Mutations in a minibinder against a Maribellus STAS/SEC14 domain-containing protein

The binder covered a mostly helical surface of a STAS/SEC14 domain-containing protein from Maribellus, where nonpolar and aromatic side chains lay among acidic ones. All structures and outcomes here were computed by prediction, not measured in a laboratory.

Target sequence (possibly a single domain): MANEIYWKNSNIIIRFNGTVTADEIMSVNDLIYGDSRFDSMNYQIFDYSKVEKMAMNEIDSEVIGTLDKTASMWNRKLKVAVVSNNDFIDKLTQTYKKTISDTAWEVRSFPSIDDALQWCEEE

Starting binder, 64 residues: HDEERQAELRERLRVVTDEFVDGEISREVHVGALRDLRTRMREAGVSEAELNMLGAIIDIPAYR

Structure prediction before any mutation:
Amino acid sequence: MANEIYWKNSNIIIRFNGTVTADEIMSVNDLIYGDSRFDSMNYQIFDYSKVEKMAMNEIDSEVIGTLDKTASMWNRKLKVAVVSNNDFIDKLTQTYKKTISDTAWEVRSFPSIDDALQWCEEE
Amino acid sequence: HDEERQAELRERLRVVTDEFVDGEISREVHVGALRDLRTRMREAGVSEAELNMLGAIIDIPAYR
């Protein structure tokens, strides 16, 4: 399993492939919160379009969402874009969205990275 | 063996995080609770990735 991390100014794009685990996503978030660019970050794009299998469940999404909710007190307004090509990823995304719904972070799913970038960079 | 305890500790993390987000407890109280929970979660066998993510969040104010 692997991911590639791309920074665009203070924003981050992560492109996953193969089999993705909750531990892999948590390791990416560990990197994000350890980086001072998080303080001025406006969006994160999690691109799962090349993923063959999400080896995780909704409990994992709730855990990640609860931890992100804590971090939202340090960056109060963030766009989280998920690039998805299947219903299970969409289900995981909805669980994450519900978990963090009482914050000003916005969570949306898109069929392509181009659509995600358009939303994230609106203005 | 530890799955029930892990679930209990994660529920406690959810509760204390909601209290912090809602402004019911101070940052200092929240951070202290998270440090204690992280120690207990490690003892209960929670994965290193989850513990490291929690640790990074706890340390946001310390490293900036």
């Amino acid at each position: 399993m692997a991911n590639e991390i791309y920074w665009k100014n203070s924003n981050i794009i992560i492109r996953f492939n193969g089999t993705v685990t909750a531990d892999e996503i948590m390791s990416v978030n560990d990197l994000i919160y350890g980086d001072s660019r998080f303080d001025s970050m406006n969006y994160q794009i999690f691109d799962y379009s090349k993923v063959e299998k999400m080896a995780m469940n909704e409990i994992d999404s709730e855990v990640i969402g609860t931890l992100d909710k804590t971090a939202s007190m340090w960056n109060r307004k963030l766009k989280v874009a998920v690039v998805s090509n299947n219903d299970f990823i969409d289900k995981l995304t909805q669980t994450y969205k519900k978990t963090i719904s009482d914050t000003a972070w916005e969570v949306r799913s898109f069929p392509s990275i181009d659509d995600a970038l358009q939303w994230c960079e609106e203005e | 063996h530890d799955e029930e305890r892990q679930a209990e500790l994660r529920e406690r993390l959810r509760v204390v995080t909601d209290e912090f987000v809602d402004g019911e407890i101070s940052r200092e109280v929240h951070v202290g609770a998270l440090r204690d929970l992280r120690t207990r979660m490690r003892e209960a066998g929670v994965s290193e990735a989850e513990l490291n993510m929690l640790g990074a969040i706890i340390d946001i104010p310390a490293y900036r």

The binder's third helix ran across target M26, Y33, L67 and W74, and its first helix met target T66, K69, T70 and M73. Each variant was made from the best design so far and compared with it. All mutations were in the binder.

Variant 1. E50Y replaced a third-helix glutamate that rested on target M26 and V63. The modelled interaction got stronger, and the mutation was kept. The tyrosine retained those contacts and also reached target L67. An aromatic ring probably suited this nonpolar patch better than a carboxylate, which is costly to remove from water.

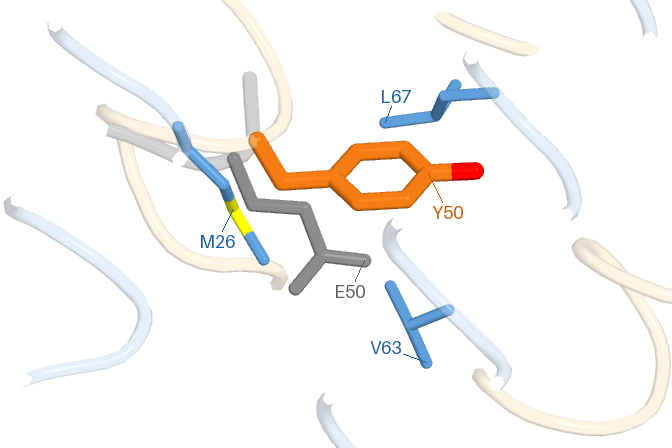
E50Y beside target M26, V63 and L67, with the old side chain gray, the new one orange and target residues blue. In every panel, a dashed line is a polar contact in that particular model; the text counts only contacts that most of the models share.

Variant 2. R14A+E19Q changed two first-helix residues, neither of which had a steady target contact in the best design so far. The pair came out ahead in the prediction and was carried forward. Binder A14 only grazed target T66 and Q19 made no lasting contact, so the contacts did not explain the gain.

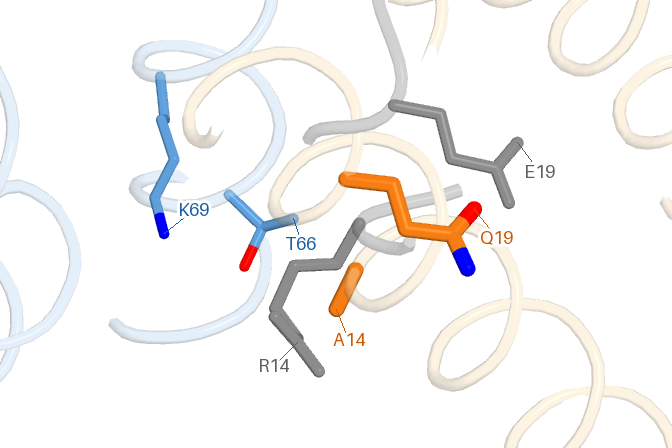
R14A and E19Q with target T66 and K69.

Variant 3. A56V+I57S altered the third helix, where A56 touched target Y33 and I57 lay against target Y33, L67, T70 and A71. The variant scored far below the best design so far. The prediction could not place the binder with confidence. Serine may have left a nonpolar hollow unfilled, or valine may have crowded its site; the two effects were not separated.

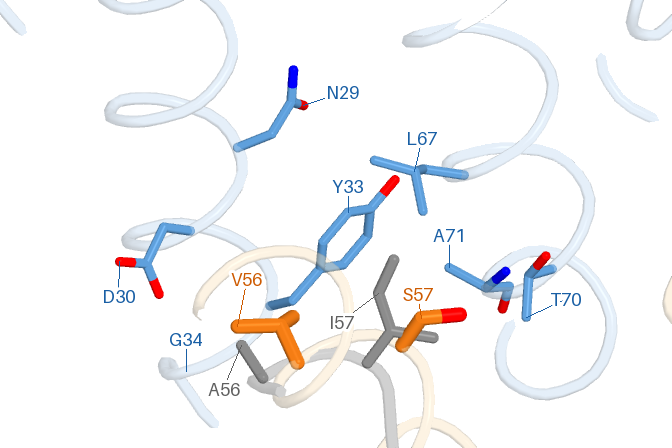
I57S and A56V laid onto the earlier design's pose, with target N29, D30, Y33, G34, L67, T70 and A71.

Variant 4. Y50H+R64K replaced the tyrosine on target M26, V63 and L67, and the terminal arginine, which formed a salt bridge with target D39 and hydrogen bonds to the backbone of target Y33 and D35. A large predicted loss followed. Histidine no longer reached L67, and lysine held no steady contact. Positive charge alone apparently could not stand in for arginine's broad hydrogen-bonding group, although the smaller, more polar ring at position 50 may have shared the blame.

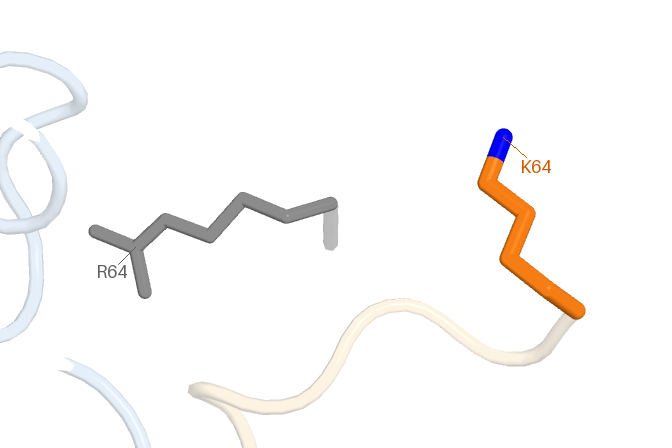
R64K with the old binder laid onto the new pose, where no target residue is close enough to be drawn.

Variant 5. R27A+M53Y changed a second-helix arginine on target W74 and a third-helix methionine on target M26, N29, Y33 and L67. The variant was superior by the score, and both mutations were kept. Alanine still touched W74. Tyrosine preserved the methionine's contacts and added hydrogen bonds to target N29, D68 and the backbone of I64. A ring tipped with a hydroxyl plausibly suited a nonpolar pocket containing polar groups, though this pair could not apportion the credit.

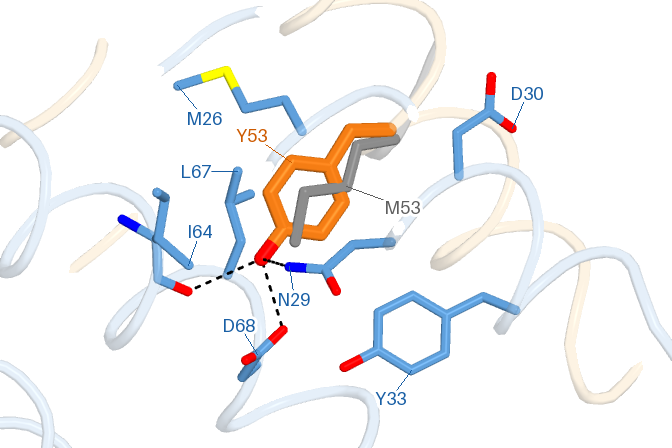
M53Y among target M26, N29, D30, Y33, I64, L67 and D68.

Variant 6. Y53M+I60M removed that hydrogen-bonded tyrosine and a third-helix isoleucine seated against target Y33, F38, A71 and W74. The modelled interaction got much weaker. Binder M53 made no hydrogen bonds, M60 missed target A71, and binder R64 lost its hold on the target backbone. Losses at both sites probably contributed.

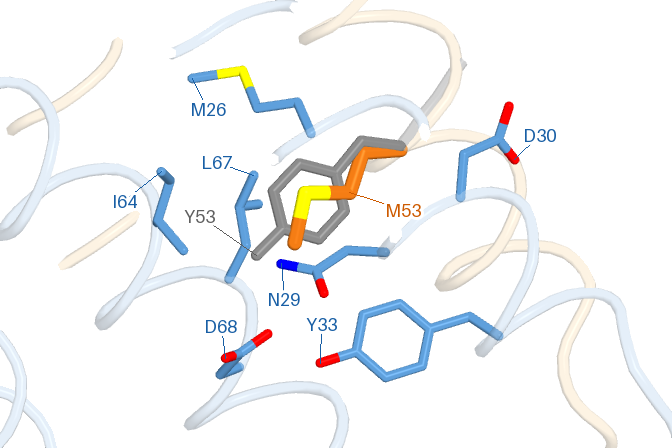
Y53M among target M26, N29, D30, Y33, I64, L67 and D68.

Variant 7. R40Q+I60M paired the same isoleucine replacement with a change to a second-helix arginine that had no steady target contact. It came out behind in the prediction. Glutamine also stayed clear of the target, and methionine kept the isoleucine's partners. Binder R64 again lost its backbone hydrogen bonds, suggesting a disturbance near the binder's end.

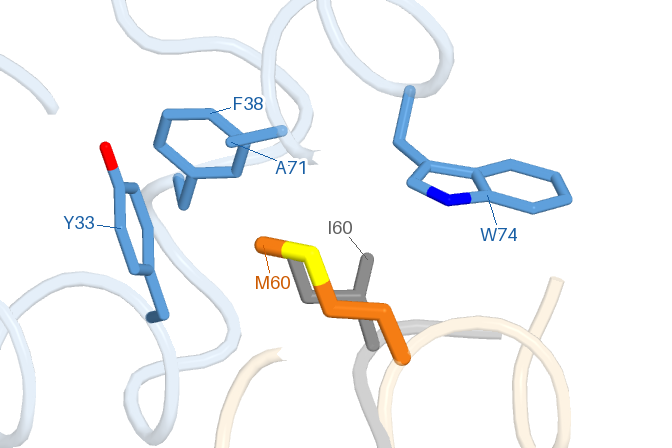
I60M against target Y33, F38, A71 and W74.

Variant 8. H30M+Y53M replaced a second-helix histidine on target T70 and the tyrosine bonded to target N29, D68 and I64. The score was essentially unchanged, and the variant was not adopted. Binder M30 still touched T70, while the hydrogen bonds at position 53 disappeared. Either those bonds were worth little, or M30 and a new hydrogen bond from binder T17 to target T70 offset their loss.

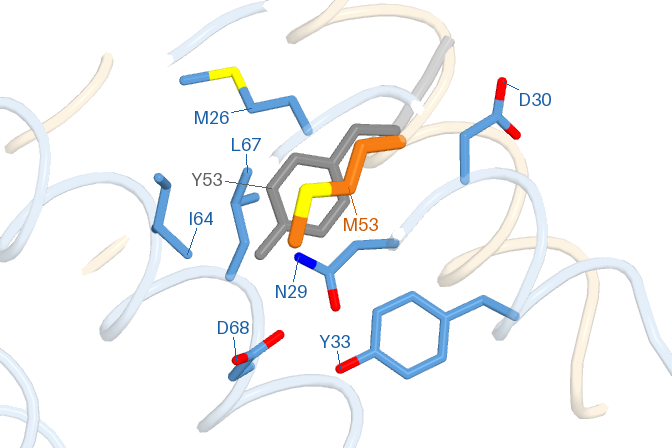
Y53M with target M26, N29, D30, Y33, I64, L67 and D68.

Variant 9. Y53D+I60H put polar residues in place of the same tyrosine and the isoleucine among target Y33, F38, A71 and W74. The result was inferior by the score. Histidine formed hydrogen bonds to target D39 and the Y33 backbone but lost A71. Aspartate lost the tyrosine's hydrogen bonds and sat near target D68, where repulsion between like charges was a likely cost.

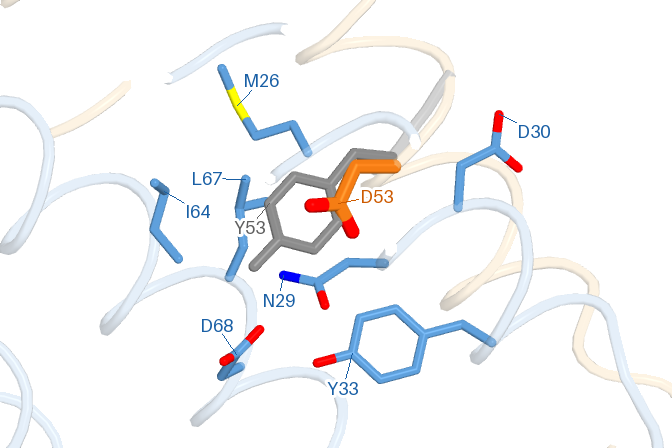
Y53D with target M26, N29, D30, Y33, I64, L67 and D68.

Variant 10. G55S+I60M changed a third-helix glycine with no steady target contact, together with the isoleucine in that aromatic cluster. The predicted loss was large. Serine gained no contact, methionine kept the same neighbours, and binder R64 lost its backbone hydrogen bonds. The contacts did not account for the size of the drop.

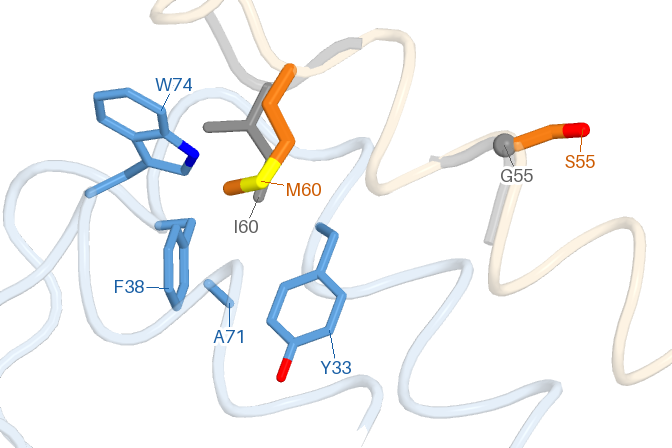
I60M and G55S with target Y33, F38, A71 and W74.

Variant 11. F20W+L54Q replaced a first-helix phenylalanine on target M73 and W74 and a third-helix leucine on target L67. The variant fell far behind in the prediction. Tryptophan kept M73 but lost W74, and glutamine remained against L67. The larger ring may have fitted poorly, and a polar amide was probably a poor partner for leucine.

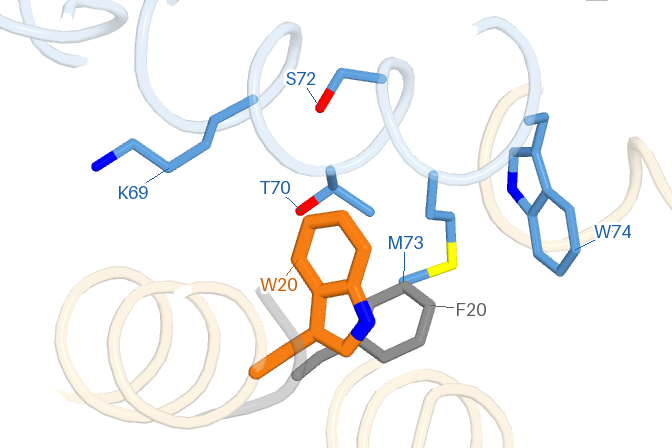
F20W near target K69, T70, S72, M73 and W74.

Variant 12. A27R alone restored arginine where alanine touched target W74. It scored below the best design so far. Arginine touched the same tryptophan and gained nothing else, so its long, charged side chain may have been a burden there. This implied that R27A had contributed to the gain in variant 5.

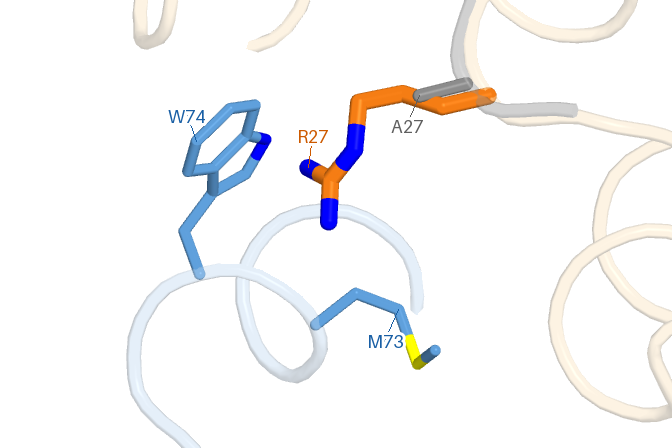
A27R beside target M73 and W74.

Variant 13. A14S+Y53R changed the alanine that grazed target T66 and the tyrosine in the pocket lined by target M26, Y33 and L67. The variant was far inferior by the score. No reliable binding arrangement emerged. Forcing a charge into a largely nonpolar pocket seemed the likelier cause, despite nearby target D68, but neither mutation was tested alone.

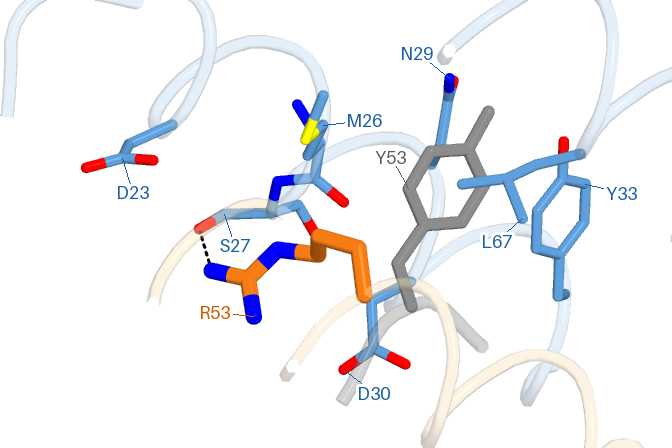
Y53R with target D23, M26, S27, N29, D30, Y33 and L67.

Variant 14. I60M alone replaced the isoleucine against target Y33, F38, A71 and W74. The modelled interaction got weaker. Methionine reached all the same residues, but binder R64 lost its hydrogen bonds to the backbone of target Y33 and D35, as in every variant carrying I60M. The branched, less flexible isoleucine may have held the end of the helix in better register.

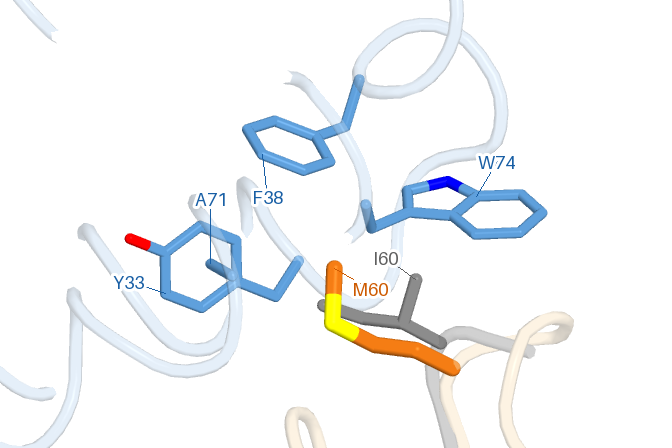
I60M with target Y33, F38, A71 and W74.

Variant 15. F20V+P61F replaced the phenylalanine on target M73 and W74 and a third-helix proline on W74. The pair scored well below the best design so far. Valine touched only M73, while the new phenylalanine spread over target T70, M73 and W74. That wider contact may have failed to compensate for the ring lost at position 20, or may itself have caused crowding.

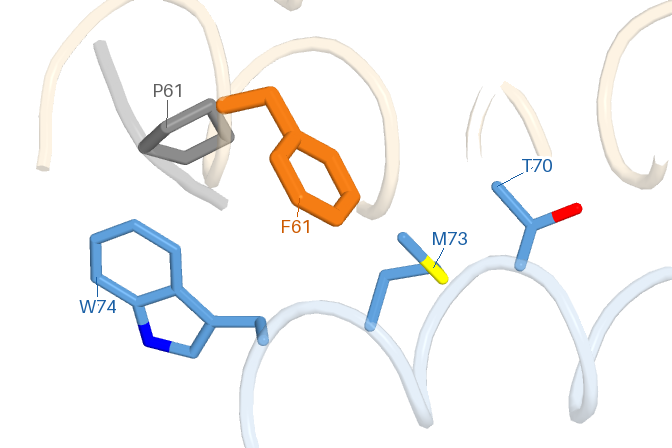
P61F against target T70, M73 and W74.

Variant 16. H30M+P61V replaced the histidine on target T70 and the proline on target W74. This gave a predicted gain, and both mutations were carried forward. Methionine only brushed T70 and valine stayed on W74, while the binder's first helix gained contacts with target I59 and T66. Removing proline may have made the third helix more regular without adding much bulk, but the mutations' shares were unresolved.

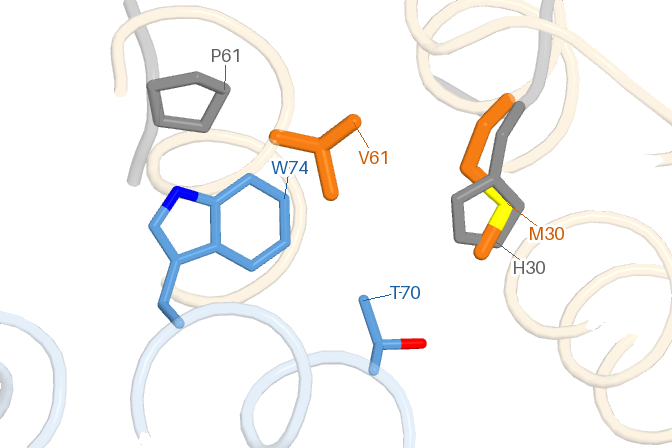
P61V and H30M with target T70 and W74, the old binder laid onto the new pose.

Variant 17. L13Y+R64M changed a first-helix leucine on target T66 and L67, and the arginine that engaged target D39, W74 and the Y33 backbone. The modelled interaction weakened sharply. Tyrosine added a hydrogen bond to target T70, but methionine retained only W74. As in variant 4, losing arginine's polar contacts was a plausible cause, though a second mutation again clouded the reading.

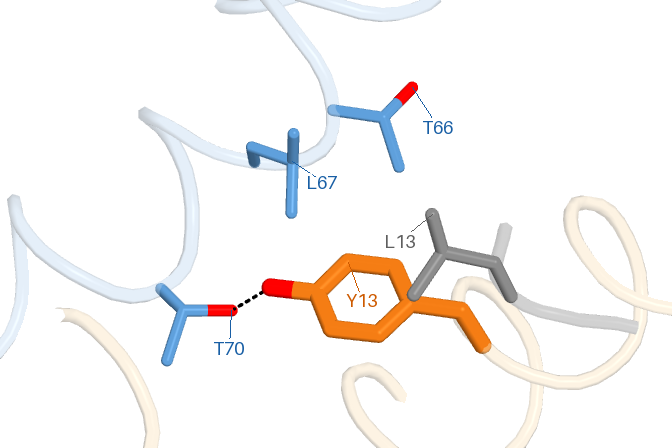
L13Y beside target T66, L67 and T70.

Variant 18. M30H+Y53M reverted the methionine that brushed target T70 and the tyrosine bonded to target N29, D68 and I64. It came out behind in the prediction. Histidine rested on T70, while binder M53 lacked the hydrogen bonds and missed target Y33. Together with variant 8, this fitted a modest advantage for M30, Y53 or both.

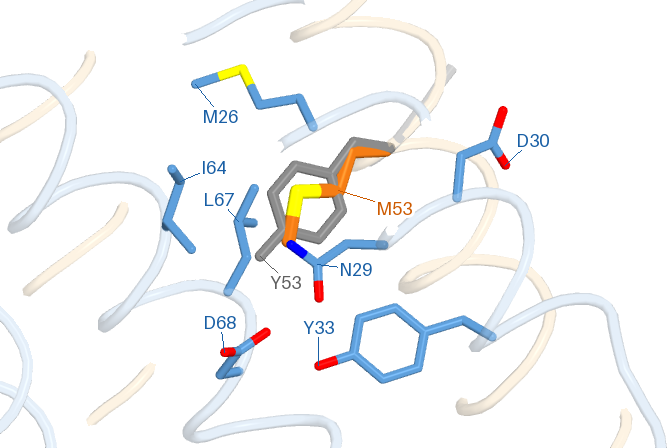
Y53M among target M26, N29, D30, Y33, I64, L67 and D68.

The best design overall was variant 16, carrying R14A+E19Q+R27A+H30M+E50Y+M53Y+P61V. It scored far above the starting binder, and its interface was predicted with confidence.

Final binder: HDEERQAELRERLAVVTDQFVDGEISAEVMVGALRDLRTRMREAGVSEAYLNYLGAIIDIVAYR

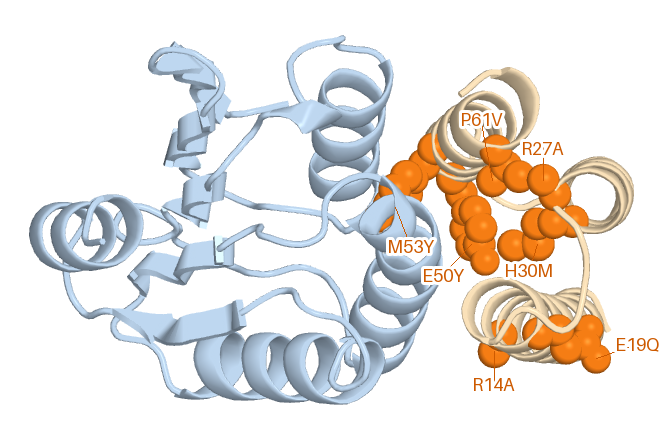
The whole final complex, with the target pale blue, the binder pale orange and side chains that differ from the start as orange spheres.

The predictions favored an interface carried by the binder's third helix: tyrosine at 50 over target M26 and V63, tyrosine at 53 bonding to target N29 and D68, and isoleucines at 57 and 60 against target Y33, L67 and W74. Around target W74, they favored binder F20 and V61, with alanine over arginine at 27. Arginine at 64 suited target D39 and the nearby backbone. Disfavored designs had charges at 53, polar residues at 54 or 57, methionine at 60, a differently sized side chain at 20, or no arginine at 64. Only the preferences at 27, 50 and 60 rested on single mutations; the rest were inferred from pairs.